Interviewer: The site on this DUF4248 domain-containing protein from Bacteroidaceae mixes charged and hydrophobic helical surfaces with exposed loop backbone. How does a nanobody cover the greasy parts while giving the polar groups partners?

The target sequence is: MNLNERSCVAEETGEFRLRIYHKSELARMYFPQSRQKTASQNLSRWIQGCPELWEGLRRMGYEKTRKYYLKPEVELIVKCLGEP

The starting nanobody is: QVQLQESGGGLVQAGGSLRLSCTTSGFTSSIRSMSWFRQAPGEEREFVGAILIALGFTYYADSVKGRFTISRDNAKNTFYLQMNSLKTEDTAVYYCAALSQDGRRFSPGNIKRYWGQGTQVTVSS

Here is the predicted structure of the unmutated complex.
Amino acid sequence: MNLNERSCVAEETGEFRLRIYHKSELARMYFPQSRQKTASQNLSRWIQGCPELWEGLRRMGYEKTRKYYLKPEVELIVKCLGEP
Amino acid sequence: QVQLQESGGGLVQAGGSLRLSCTTSGFTSSIRSMSWFRQAPGEEREFVGAILIALGFTYYADSVKGRFTISRDNAKNTFYLQMNSLKTEDTAVYYCAALSQDGRRFSPGNIKRYWGQGTQVTVSS
Repeated sequence: MNLNERSCVAEETGEFRLRIYHKSELARMYFPQSRQKTASQNLSRWIQGCPELWEGLRRMGYEKTRKYYLKPEVELIVKCLGEP
Repeated sequence: QVQLQESGGGLVQAGGSLRLSCTTSGFTSSIRSMSWFRQAPGEEREFVGAILIALGFTYYADSVKGRFTISRDNAKNTFYLQMNSLKTEDTAVYYCAALSQDGRRFSPGNIKRYWGQGTQVTVSS
């Protein structure tokens, strides 16, 4: 079982892990049917269109120019939007 | 049939305190966050603060940090905004808002925000 934890089956078992993610990685997880650029734009729109999420991230020191989300930022996103 | 109703607004002198309430009813989805916004005449509605329900985490706009506190009472389905050290600049209509979603997984069609009708707060010098 653990030898194959990298498979897509992991998401069906609730295996989303709270950790640091590259923005592109997390965006594709949320929008798996979209091309990378579109997925990133979509996740960004959801985050910025939700003042509760946007203001919370900014309070944590989030910067739009970073290429990743830190673990506590990922937790905020997931708790607001749900798991990917 | 989802409803949010603010109450507790009124006239208060600068330096005073006021507590607003937001009562929720009719929600069949999980409320993810409750937030407060305000709108002064001729201005855009601005974020005041929020509580993320699952985390219990609260955060506030810089203009009110240290003066305003958000809390909740699960027994009454009620959220509060305690406003202390009020300034004339805090004069506005205050709205509560709820962000809701069913389920653990993200579904864009199921994330909804609901607004209350607003309650007027007037801070006089």

Designer: We can compare replacements step by step against the baseline, the best design so far. Every structure and binding outcome here is computed, and none is measured. Numbering runs sequentially along each chain, without an antibody scheme.

Initially, the binder's CDR2 lies along target G56, R59 and residues from E75 to C80. Its framework meets target P51, E52 and E55, while CDR3 reaches Y30, F31, W46 and the target's tail.

Interviewer: The first step is R105G, in CDR3. What happens?

Designer: It is predicted to diminish binding greatly. Binder R105 hydrogen-bonds to the backbone of target P84, and with glycine the nanobody has no reliable placement. Losing that bond and loosening the loop could both contribute. The start remains the baseline.

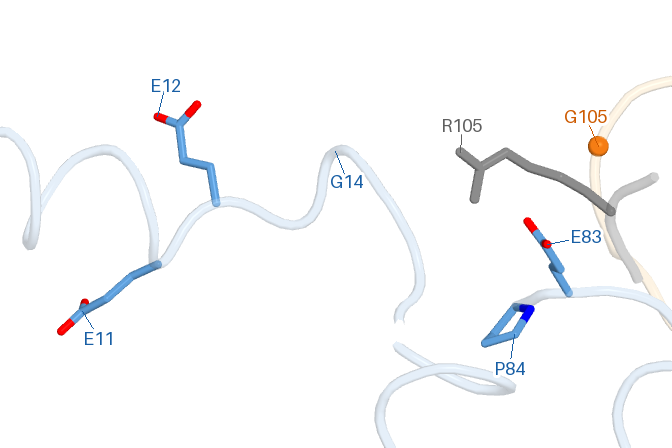
R105G near target E11, E12, G14, E83 and P84, with the old side chain gray, the new one orange and target residues blue. Here and below, any dashes link polar atoms that lie close in one sampled model; only those that persist from model to model count as bonds in the text.

Interviewer: What about M34I+L52I?

Designer: This pair is predicted to boost binding and becomes the baseline. Binder position 34, in CDR1, has no consistent target contact before or after. In CDR2, L52 rests against target L76 and C80, whereas I52 touches only L76. Isoleucine keeps the hydrophobic character while branching closer to the backbone, but the contacts don't explain the gain, and neither replacement can be credited alone.

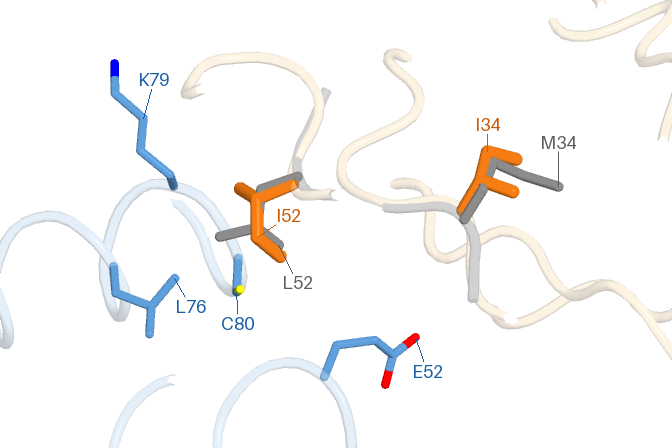
M34I+L52I with target E52, L76, K79 and C80.

Interviewer: How does R105Y+F106S fare?

Designer: Binding is predicted to diminish sharply, so the baseline stands. In CDR3, F106 nestles among target Y30, F31, W46 and L81. Serine instead touches target G82 and hydrogen-bonds to the E83 backbone, while binder Y105 has no lasting contact. Binder Q101 and R104 also lose their hydrogen bonds to the tail's backbone. Vacating a hydrophobic cluster is probably costly, though the two effects aren't separated.

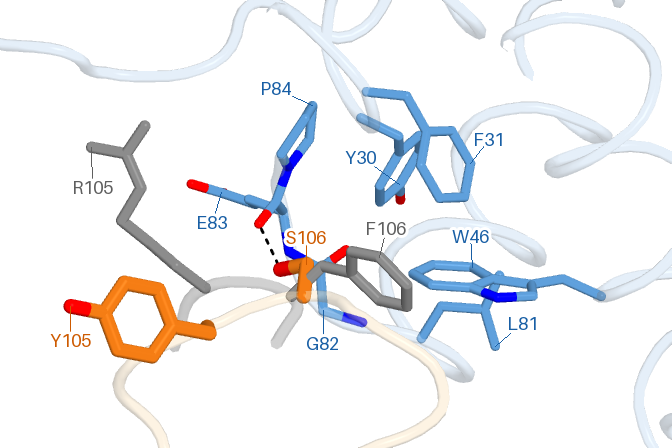
R105Y+F106S with target Y30, F31, W46 and L81 through P84.

Interviewer: And A50H, in CDR2?

Designer: It is predicted to diminish binding by a wide margin, and alanine stays. Its methyl group sits against target E52. The histidine variant cannot be placed with confidence, which suggests there is too little room for a ring.

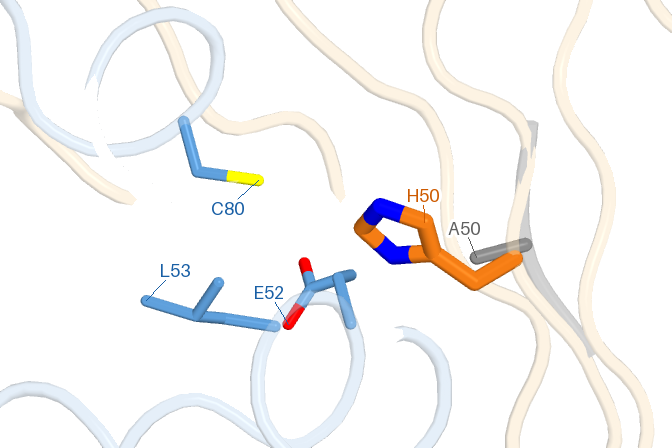
A50H laid onto the earlier design's pose, beside target E52, L53 and C80.

Interviewer: What does R105G do on the baseline carrying M34I+L52I?

Designer: Here it is predicted to diminish binding, and it is left out. Glycine loses the bond to target P84, and binder Q101 and R104 lose theirs to the backbone of target L81 and E83. Binder Y59 also parts from target R59. Binder L99 and P108 gain contact with target E52 and F31 respectively, apparently without compensating. I infer that the arginine helps hold its neighbours along the tail.

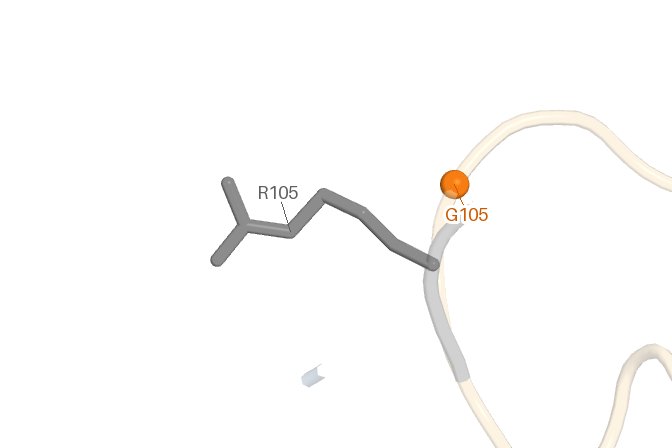
R105G with the old binder laid onto the new pose and no target residue close enough to draw.

Interviewer: Elsewhere in CDR3, what comes of I111Y?

Designer: Predicted binding is essentially unchanged, so the baseline keeps isoleucine. Both side chains lie against target W46 and L81, suggesting that either hydrophobic shape will serve. The backbone of binder Y60 gains a hydrogen bond to target R59, and binder L99 and F106 reach target E52 and G82 respectively, with no evident net benefit.

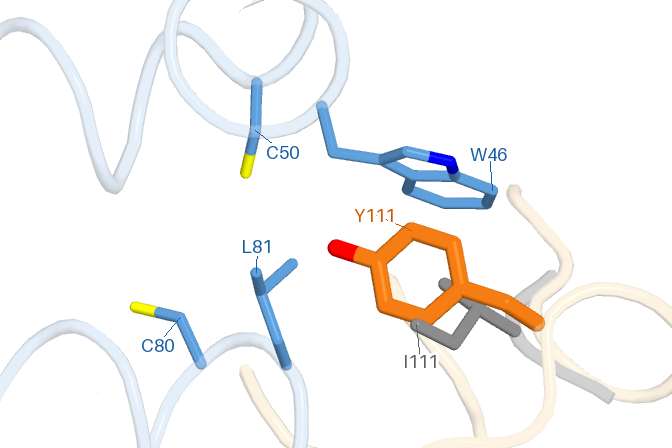
I111Y with target W46, C50, C80 and L81.

Interviewer: Take A54W+R105T, spanning CDR2 and CDR3.

Designer: Together they are predicted to diminish binding severely, and neither is kept. Binder A54 touches target K79 and R105 bonds to target P84, but the variant has no dependable pose. Tryptophan may crowd the helix, and threonine may be too short to reach the tail. Either could be responsible.

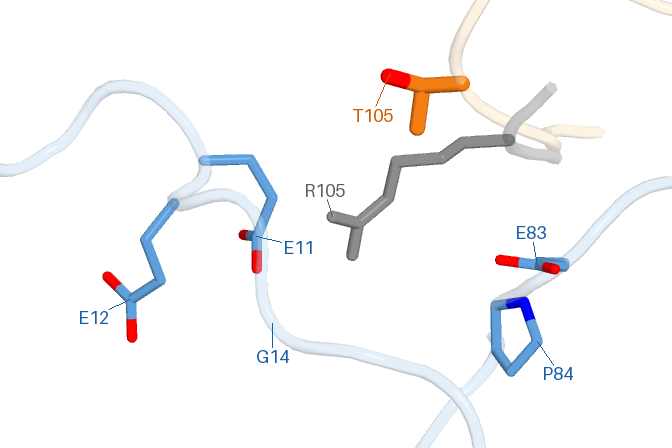
R105T laid onto the earlier design's pose, near target E11, E12, G14, E83 and P84.

Interviewer: What is the outcome for Y59R+R104K?

Designer: This step is predicted to diminish binding greatly, so the baseline holds. Binder Y59, in CDR2, lies across target E52, E55, G56 and R59 and hydrogen-bonds to the E52 backbone. Binder R104 engages target E83 through packing, a salt bridge and a bond between backbones. No trustworthy pose emerges for the pair. The new arginine might repel target R59, and lysine might pair less well with E83.

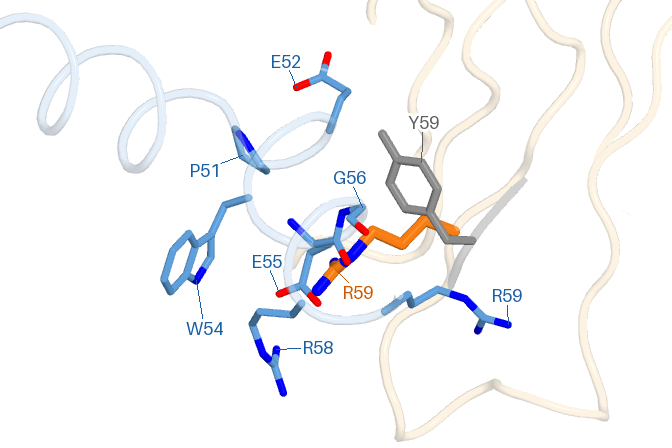
Y59R laid onto the earlier design's pose, with target residues including E52, E55, G56 and R59.

Interviewer: How about I52N?

Designer: Asparagine is predicted to diminish binding steeply, and isoleucine is retained. Binder I52 contacts target L76, whereas the variant's placement is uncertain. The side chains are similar in size, so the likelier problem is a polar amide facing a hydrophobic surface that both leucine and isoleucine can cover.

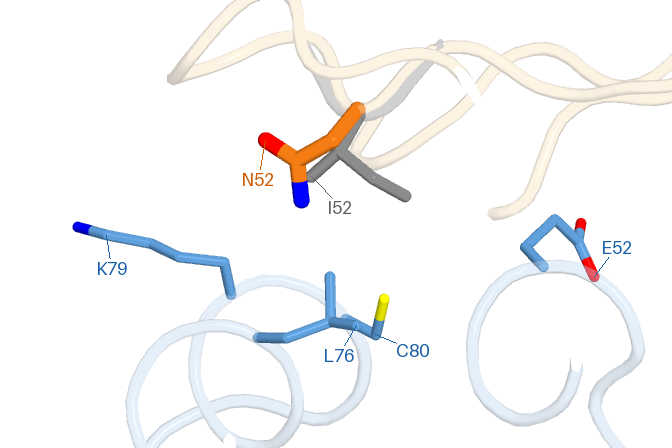
I52N laid onto the earlier design's pose, with target E52, L76, K79 and C80.

Interviewer: What follows from D102S, in CDR3?

Designer: It is predicted to boost binding and joins the baseline. Neither aspartate nor serine makes steady contact with the target, so contacts offer no explanation. Removing a negative charge might suit a site containing several glutamates, or alter the loop's preferred shape, but both ideas are conjecture.

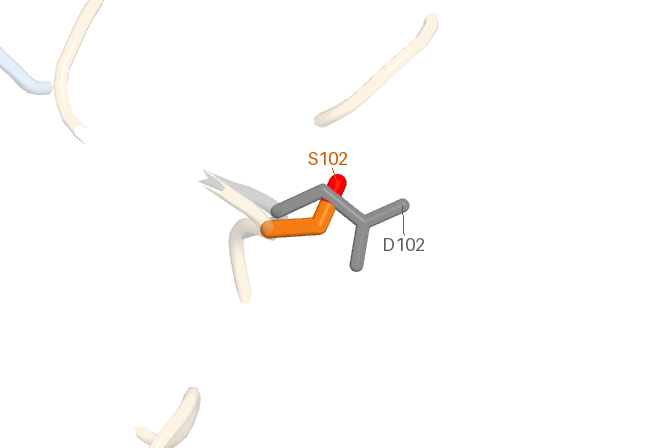
D102S, with no target residue near enough to be shown.

Interviewer: And R105K+F106W?

Designer: The combination is predicted to diminish binding and is set aside. Binder K105 keeps the hydrogen bond to target P84. Binder W106 keeps phenylalanine's contacts and adds a hydrogen bond to the backbone of target Y30. The contacts therefore don't account for the loss. The larger ring may fit less comfortably, or lysine may substitute imperfectly for arginine.

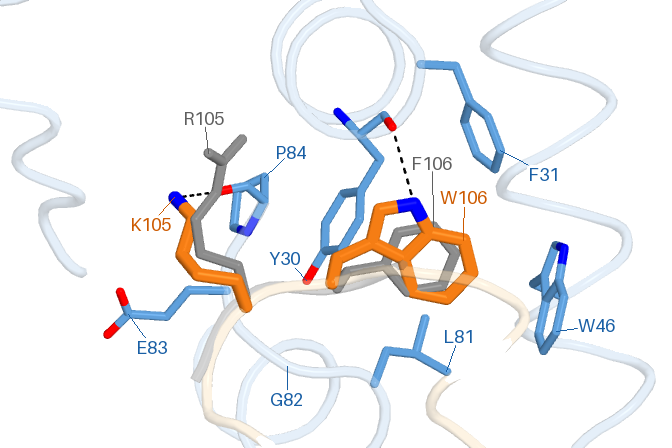
R105K+F106W with target Y30, F31, W46 and L81 through P84.

Interviewer: Where does S33N+L99W land?

Designer: Binding is predicted to diminish, leaving the baseline as it is. In CDR1, S33 touches and hydrogen-bonds to target E52, while asparagine only grazes target C80. In CDR3, L99 rests on C80, while tryptophan meets target W46 and C50 instead. Binder I111 also loses contact with target L81. The missing hydrogen bond and the rearranged packing are both plausible causes.

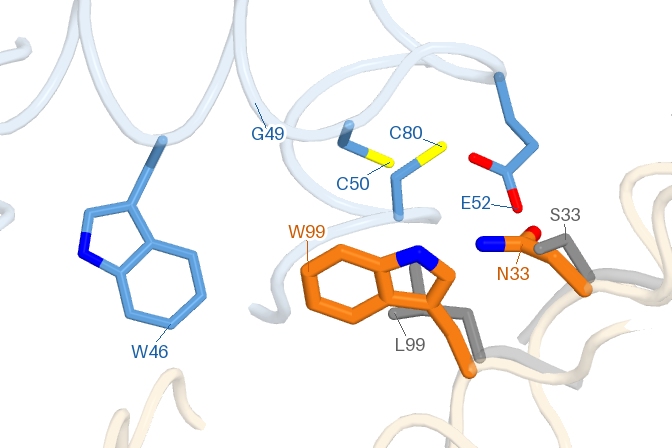
S33N+L99W with target W46, G49, C50, E52 and C80.

Interviewer: What does S35H do in CDR1?

Designer: It is predicted to diminish binding drastically, so serine remains. Binder S35 hydrogen-bonds to target E52, and histidine yields no convincing arrangement of the complex. Histidine can donate a hydrogen bond too, so its size or geometry is the likely obstacle.

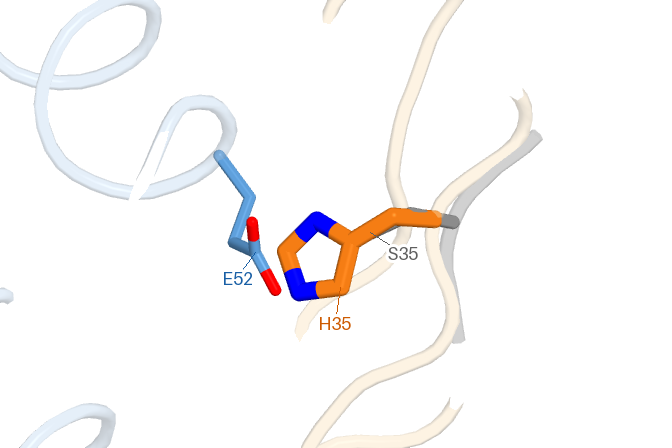
S35H laid onto the earlier design's pose, beside target E52.

Interviewer: Consider F57W, in CDR2.

Designer: This replacement is predicted to boost binding and is carried into the baseline. Binder F57 touches target M60, and tryptophan spans both M60 and L76. The broader ring probably covers that hydrophobic patch more completely. The gain comes even though binder K65 now sits near the like charge of target R59.

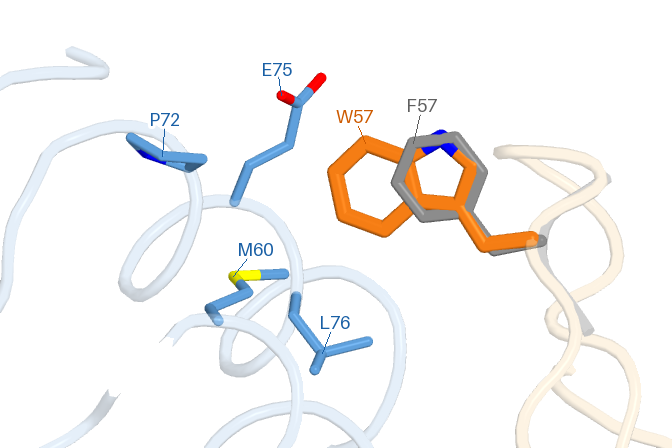
F57W with target M60, P72, E75 and L76.

Interviewer: How does S33H compare?

Designer: Histidine here is predicted to diminish binding greatly and is not adopted. It touches target E52 and C80 but lacks serine's hydrogen bond to E52. Binder S35 gains packing against that glutamate, while binder I52 loses it. Both variants that alter binder position 33 lose the hydrogen bond, suggesting that covering this carboxylate cannot make up for removing one of its partners.

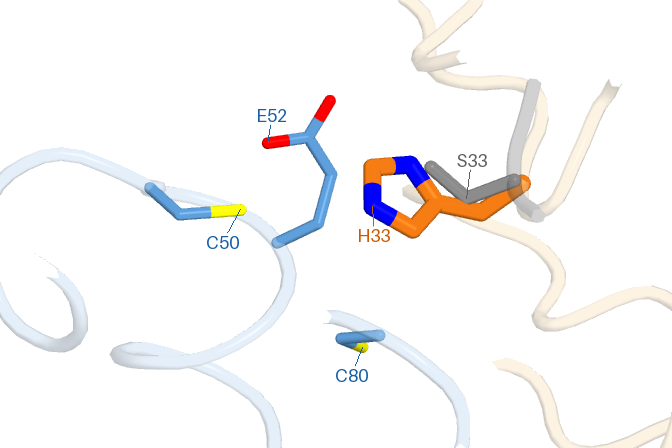
S33H with target C50, E52 and C80.

Interviewer: What about F106I?

Designer: It is predicted to diminish binding, so phenylalanine stays. Isoleucine still touches target Y30, F31, W46 and L81, but its backbone no longer bonds to target E83. Binder R104 also loses its packing, salt bridge and backbone bond with E83. Phenylalanine's shape seems to fill the cluster while keeping the loop aligned with the tail.

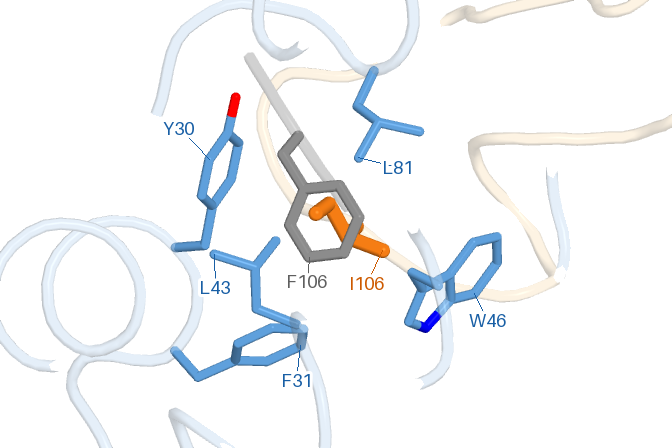
F106I with the old binder laid onto the new pose, among target Y30, F31, L43, W46 and L81.

Interviewer: Which design ranks best overall?

Designer: The one carrying M34I+L52I+F57W+D102S. Together these are predicted to boost binding greatly over the start, and the interface is modelled with confidence.

Its sequence is: QVQLQESGGGLVQAGGSLRLSCTTSGFTSSIRSISWFRQAPGEEREFVGAIIIALGWTYYADSVKGRFTISRDNAKNTFYLQMNSLKTEDTAVYYCAALSQSGRRFSPGNIKRYWGQGTQVTVSS

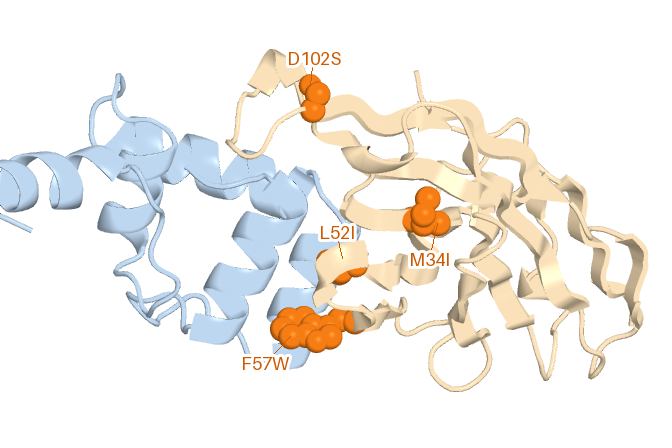
The whole final complex, with the target pale blue, the binder pale orange and the side chains of M34I+L52I+F57W+D102S as orange spheres.

Interviewer: So what does this target want from a binder?

Designer: Around target E52, the predictions favor small side chains: serine donors at binder positions 33 and 35 and alanine at 50, with binder R113 supplying a salt bridge. Over target M60, L76 and C80, they favor hydrophobic cover from binder I52 and W57, while framework F37 and F47 cover target P51.

In CDR3, they favor phenylalanine at 106 for the target's aromatic cluster, with binder Q101, R104 and R105 holding the tail. Binder position 111 accepts isoleucine or tyrosine, and 102 does better with serine than aspartate despite making no steady contact.

The predictions argue against histidine around target E52, a polar amide at binder position 52, and replacements that loosen CDR3 from target L81 through P84.